# Side-chain swaps in a minibinder against a flavin reductase like protein

The target was a flavin reductase like domain-containing protein from Coleophoma.

Target sequence: MRKLPHSVVVLTTTQQPTSSAPQPIRRGMTLSSFTTLTLTPNPIVTFNIRRPSLTLSALRSSPSHRFNIQVLNANPLGAQIADAFTRGNKDGDPFQALMQRQADSLEIVEQEGEGLIFRSEGVKRTLGCKILGQGKGFVDVGDHVVVMAEVVDIYEPFGDAGMDNGSQGVRGLAYVDGGYI

Starting minibinder: MLVNILGTKVYGATKEELKEKLKEIFINEPGSALESLLIAIDNEDDNGEYEAKYDEEKDEFILKKIK

Backbone model:
Amino acid sequence: MRKLPHSVVVLTTTQQPTSSAPQPIRRGMTLSSFTTLTLTPNPIVTFNIRRPSLTLSALRSSPSHRFNIQVLNANPLGAQIADAFTRGNKDGDPFQALMQRQADSLEIVEQEGEGLIFRSEGVKRTLGCKILGQGKGFVDVGDHVVVMAEVVDIYEPFGDAGMDNGSQGVRGLAYVDGGYI
Amino acid sequence: MLVNILGTKVYGATKEELKEKLKEIFINEPGSALESLLIAIDNEDDNGEYEAKYDEEKDEFILKKIK
Repeated sequence: MRKLPHSVVVLTTTQQPTSSAPQPIRRGMTLSSFTTLTLTPNPIVTFNIRRPSLTLSALRSSPSHRFNIQVLNANPLGAQIADAFTRGNKDGDPFQALMQRQADSLEIVEQEGEGLIFRSEGVKRTLGCKILGQGKGFVDVGDHVVVMAEVVDIYEPFGDAGMDNGSQGVRGLAYVDGGYI
Repeated sequence: MLVNILGTKVYGATKEELKEKLKEIFINEPGSALESLLIAIDNEDDNGEYEAKYDEEKDEFILKKIK
């Protein structure tokens, strides 16, 4: 049974190549626990990942400590994006399956080593995030890990013409109407 | 059957129970790595203790019996 509407995001990251694994691996995870922790002095976001998780392992081992959040619109395209990153889909590469399914409406732009930017009417914006340092980025709580990260970039695929994104930096995530990110 | 995976122990009284628990845990992480683990579990005895090691080259889990 469908529950009350709530914000849904997809965490995306790239597991970086190693000497034993020279190909990067794209990982994505649908989150329902994503929220803004604080707005000042910098926007901090948090979410939970249940262990075990390859995505969590990729975040912990990432040299850059970077990942992206695709903030979805409550429309059919956004719902399909969220569904692509659930176990309800068949085996195979969820990124490939999604791009085939939405070939005319979704473009995925690869950001070197950090994750992906989804350009779609199903995506409200993409947040570039950096996991907090000094042991603050991961907090173990039972069988979950709380992840905390700073929003360092905002990308809006159909926003204000992109020209107001000259720095590609944070643009006041702190005041997102409706609580959605 | 007990599987230690990425530092977390997951227990099932049968292979089927263990696999269902893993599917629930990975519910939002689709990909070939979980499938490889489920296949590997089917090929093992359901009364052992195992470690699931992630093979980065193949993007797969490999089960190794601890006992």

All structures and binding effects described here are computational predictions, not measurements.

## 1. Ile27 to Lys

Swapping the binder's Ile27 to Lys left predicted affinity essentially unchanged. This loop residue lost its packing against the target's Arg87 but kept its backbone hydrogen bond to that residue, suggesting that the packing was dispensable. The starting design remained the current lead.

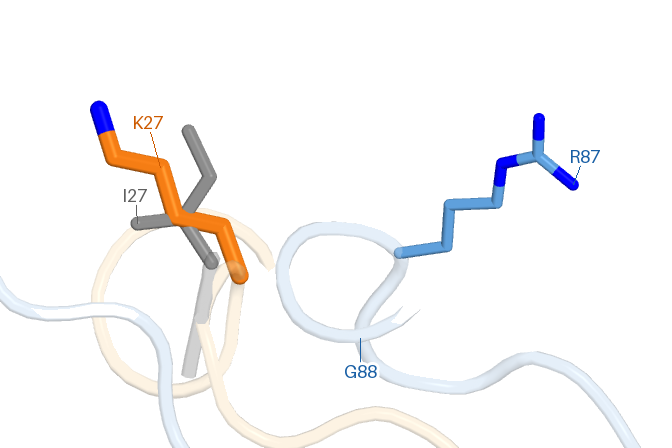
Ile27 to Lys beside target Arg87 and Gly88, with the old side chain gray, the new one orange and target residues blue. Each close-up shows one of several predicted models, with close polar atoms joined by dashes; the text counts only contacts that most of the models share.

## 2. Val10 to Phe

Computed binding went down sharply when the binder's Val10 became Phe. From the second strand, valine had only grazed the target's Pro52. The variant had no reliable bound arrangement, perhaps because the ring crowded the interface or the binder's own fold.

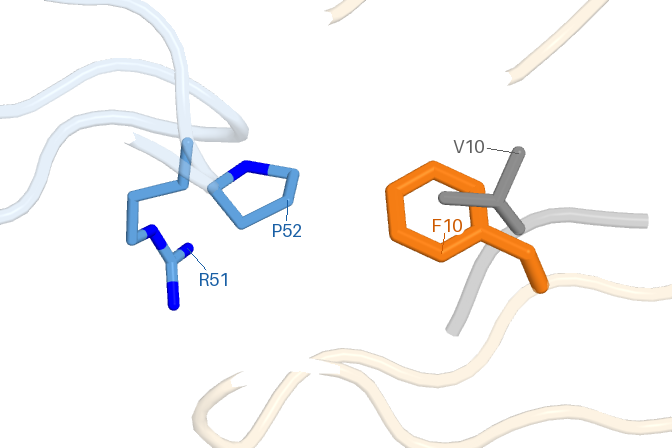
Val10 to Phe near target Arg51 and Pro52.

## 3. Glu29 to Arg

With binder Glu29 changed to Arg, predicted affinity was much lower. The loop glutamate had rested against target Met29 and Ser53, hydrogen bonding to Ser53 and to Thr55's side chain and backbone. Arginine, longer and positive, probably could not replace this hydrogen-bond acceptor, and no convincing complex emerged.

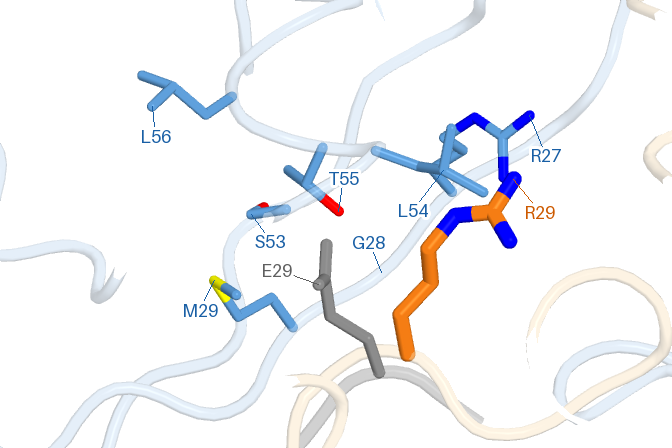
Glu29 to Arg, overlaid on the earlier pose, near target Met29, Ser53 and Thr55.

## 4. Ile5 to Lys

The swap of binder Ile5 to Lys brought a steep fall in computed binding. Isoleucine, on the first strand, had lain against the target's Pro52, whose nonpolar ring is likely a poor partner for a charged side chain. The variant could not be placed with confidence.

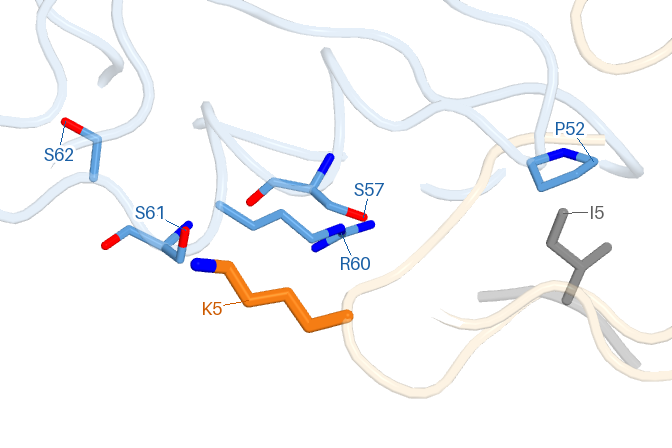
Ile5 to Lys, overlaid on the earlier pose, near target Pro52, Ser57 and Ser61.

## 5. Asn28 to Ser

Predicted affinity was lower after binder Asn28 was changed to Ser. From its loop, asparagine had hydrogen bonded to the backbone of target Thr30. Serine may have been too short to do the same, though the variant's placement was too uncertain to tell.

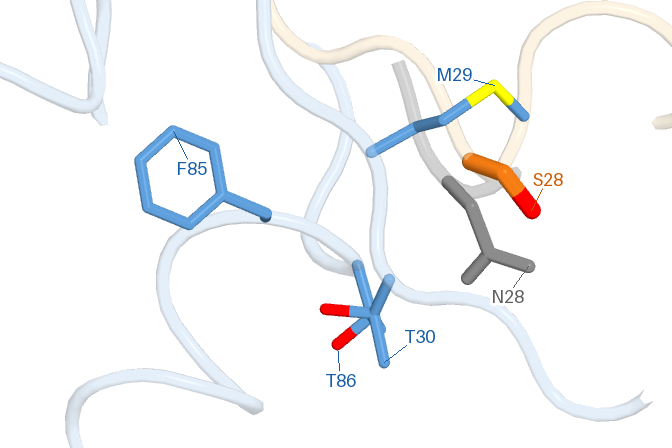
Asn28 to Ser near target Met29, Thr30, Phe85 and Thr86.

## 6. Glu29 to Asp

Changing binder Glu29 to Asp sent computed binding up substantially, and this design became the current lead. Aspartate kept glutamate's contacts with target Met29, Ser53 and Thr55 and added a hydrogen bond to the backbone of Leu54. The shorter acid probably fitted better at the start of this target helix, where backbone NH groups welcome a negative charge.

Elsewhere, binder Gly31 gained a backbone hydrogen bond with target Gly88, and binder Glu35 a hydrogen bond to target Asn89. Binder Ile27 stopped packing against target Arg87.

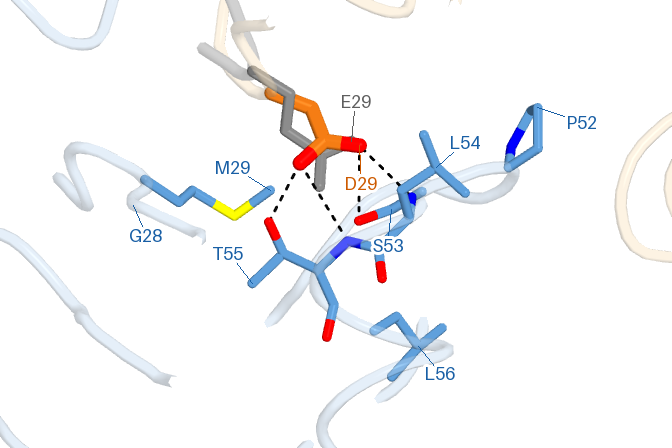
Glu29 to Asp near target Met29, Ser53, Leu54 and Thr55.

## 7. Asp29 to Ala

When binder Asp29 went to Ala, predicted affinity was far lower. A methyl group cannot make aspartate's hydrogen bonds to target Ser53, Leu54 and Thr55, and no dependable complex was found. Shortness alone was evidently not enough: the site seemed to need the carboxylate.

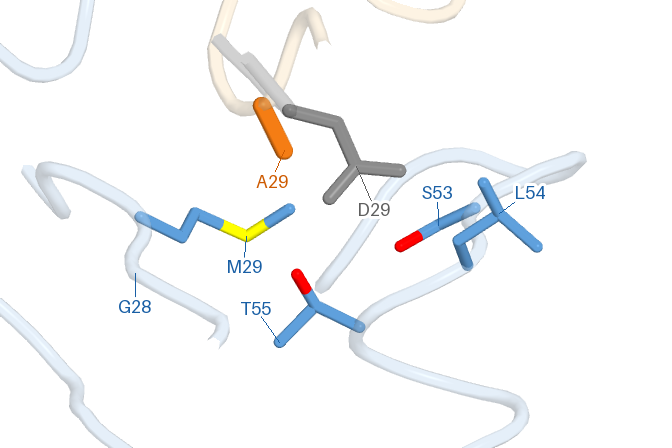
Asp29 to Ala, overlaid on the earlier pose, near target Ser53, Leu54 and Thr55.

## 8. Ala33 to Phe

Replacing binder Ala33 with Phe drove computed binding down heavily. Alanine, in the second helix, had just brushed the target's Leu54. The variant's binding mode was unresolved, but such a light contact need not have meant there was room for a ring.

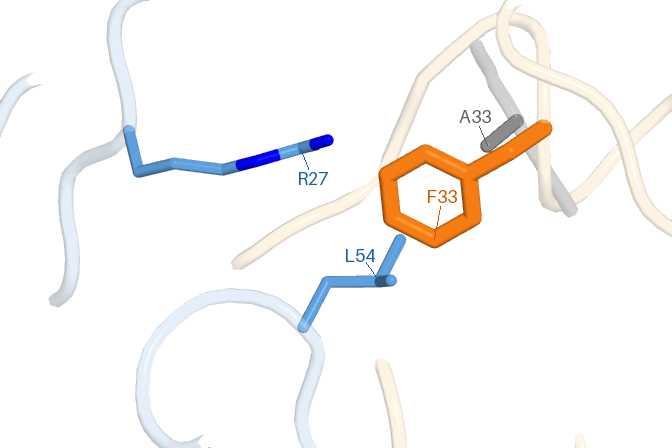
Ala33 to Phe, overlaid on the earlier pose, near target Arg27 and Leu54.

## 9. Ile27 to Thr

This step changed binder Ile27 to Thr, and predicted affinity was markedly lower. Isoleucine's backbone had been hydrogen bonded to target Arg87 and Gly88, whereas the variant found no trustworthy position. The contacts do not explain this, since threonine offers the same backbone groups and lysine had been tolerated.

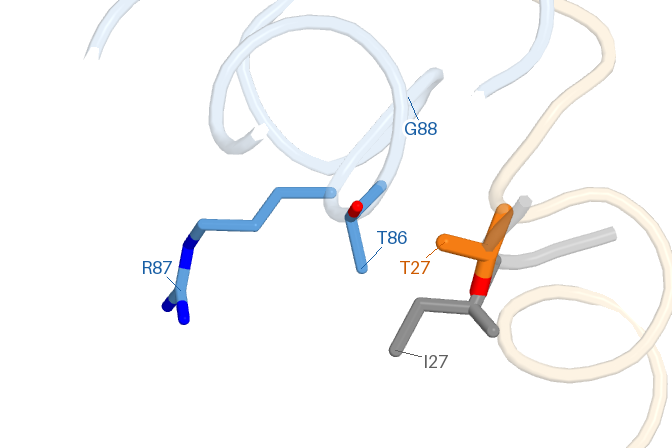
Ile27 to Thr near target Thr86, Arg87 and Gly88.

## 10. Asp59 to Ala

Computed binding went far down with binder Asp59 swapped to Ala. Aspartate, on the fourth strand, had packed against target Ile25 and formed a salt bridge with target Arg27, while alanine made no lasting contact.

Binder Gly31 traded its hydrogen bond with target Gly88 for one to target Arg27. The bonds from binder Glu35 to target Asn89 and from binder Tyr54 to target Gln15 also vanished, suggesting that the salt bridge had steadied the wider interface.

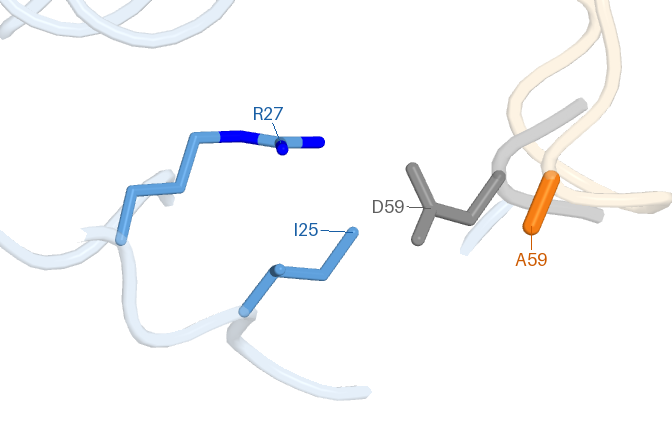
Asp59 to Ala beside target Ile25 and Arg27.

## 11. Gly31 to Asn

Binder Gly31 to Asn gave higher predicted affinity, and the variant became the current lead. Glycine had offered only a backbone hydrogen bond to target Gly88. Asparagine's backbone bonded to target Asn89 instead, and the residue packed against target Leu54, added surface contact that may explain the gain. Binder Ile27 also packed on target Arg87 again, while binder Glu56 lost its hydrogen bond to target Thr18.

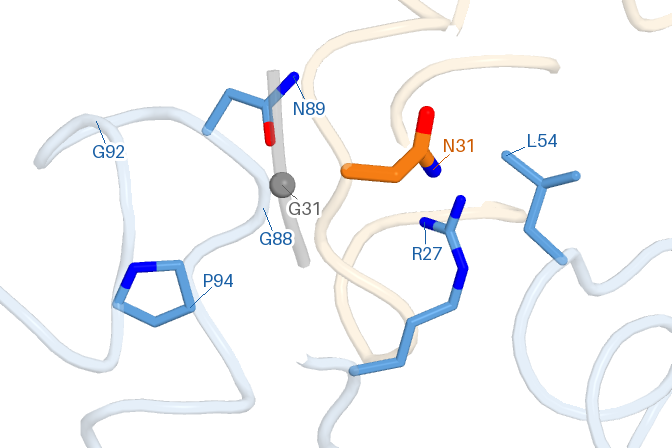
Gly31 to Asn near target Leu54, Gly88 and Asn89.

## 12. Asp59 to Leu

Turning binder Asp59 into Leu made predicted affinity much lower, and no credible complex was obtained. Leucine might have packed against target Ile25 but could not pair with target Arg27. Together with the alanine result, this pointed to charge as the important feature.

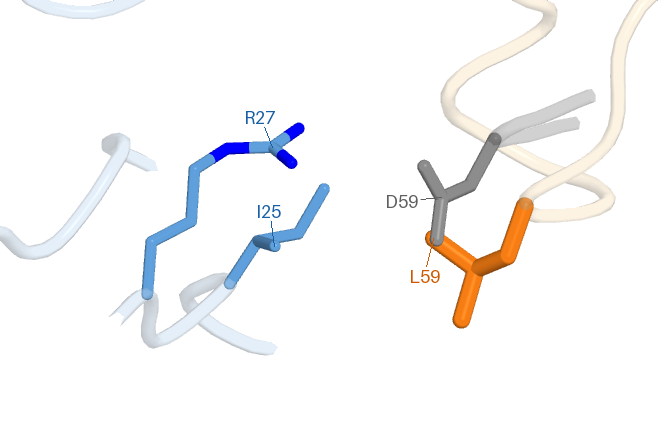
Asp59 to Leu beside target Ile25 and Arg27.

## 13. Glu35 to Gln

Computed binding held about level when binder Glu35 became Gln. In the current lead, this second-helix residue only skimmed target Asn89, and glutamine did likewise, so the charge appeared to matter little. The swap was not kept.

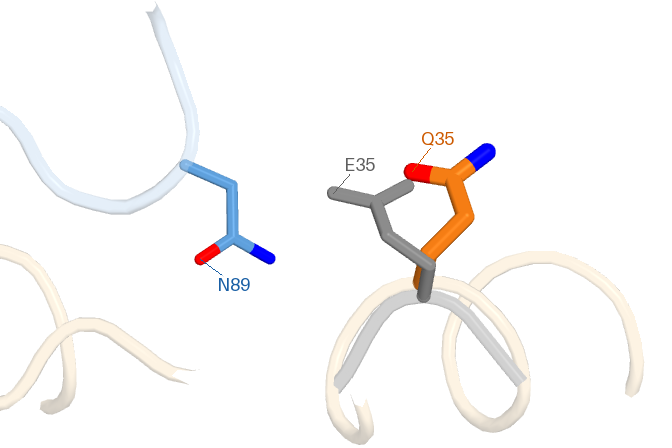
Glu35 to Gln beside target Asn89.

## 14. Glu57 to Ser

Swapping binder Glu57 to Ser made little difference to predicted affinity. Both side chains leaned on the target's Ser20, a loop-to-loop contact that apparently needed neither length nor charge. The current lead kept its glutamate.

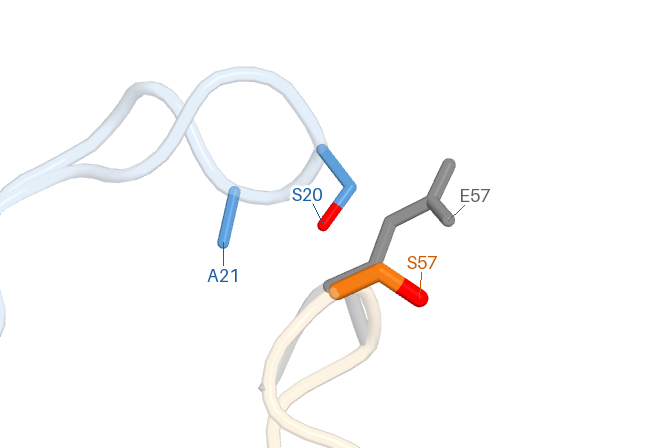
Glu57 to Ser near target Ser20 and Ala21.

## 15. Ile27 to Lys

Binder Ile27 was again swapped to Lys, and computed binding went up, making this the current lead. Lysine kept the backbone hydrogen bonds to target Arg87 and Gly88 and gave up the packing on Arg87, which does not account for the gain. The same swap had been neutral in the first step, so its value seemed to depend on the loop now carrying Asp29 and Asn31.

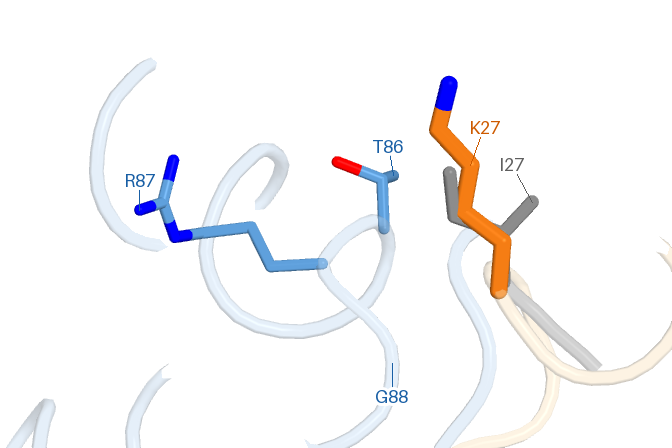
Ile27 to Lys near target Thr86, Arg87 and Gly88.

## 16. Thr8 to Trp

Predicted affinity was far lower once binder Thr8 became Trp. Threonine, on the second strand, had sat against target Pro52. The large indole may not have fitted there, although the variant's position was too doubtful to confirm a clash.

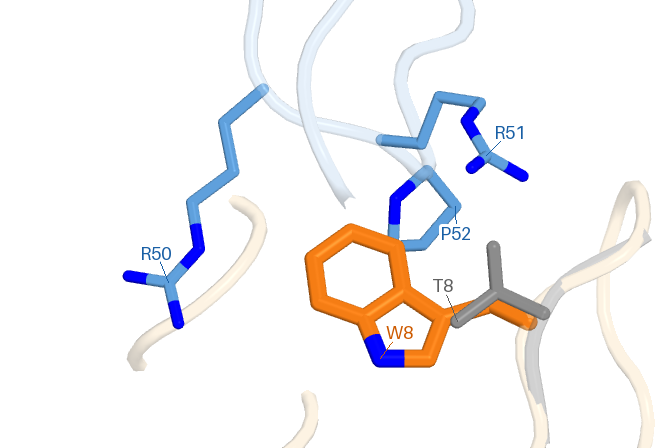
Thr8 to Trp, overlaid on the earlier pose, near target Arg50, Arg51 and Pro52.

## The final design and what the target wants

The best design came from step 15 and carried Glu29 to Asp, Gly31 to Asn and Ile27 to Lys. Its predicted affinity was much higher than the starting design's, and its interface was modelled with confidence.

Final minibinder: MLVNILGTKVYGATKEELKEKLKEIFKNDPNSALESLLIAIDNEDDNGEYEAKYDEEKDEFILKKIK

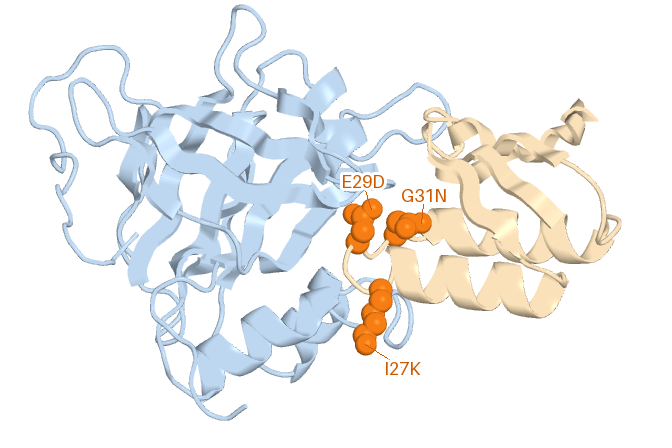
The final complex, with the target pale blue, the binder pale orange and the side chains changed from the start as orange spheres.

The predictions favor aspartate at two binder positions: 29, accepting hydrogen bonds from target Ser53, Leu54 and Thr55, and 59, pairing with target Arg27. In the loop around binder Asp29, they favor Asn28 over serine, Asn31 against target Leu54 and, in that setting, Lys27 with its backbone bonded to target Arg87 and Gly88.

They also favor a close, largely nonpolar cover over target Pro52, supplied by binder Ile5, Leu6, Thr8, Ile25 and Phe26. Binder Leu6, Tyr54 and Phe61 met target Leu54, and binder Pro30 met target Phe85 and Pro94, though of all these binder residues only Ile5 and Thr8 were varied.

Binder positions 35 and 57 tolerated neutral polar replacements. The predictions argue against removing either key acid, lysine at binder position 5, threonine at 27, and bulky aromatics at 8, 10 or 33.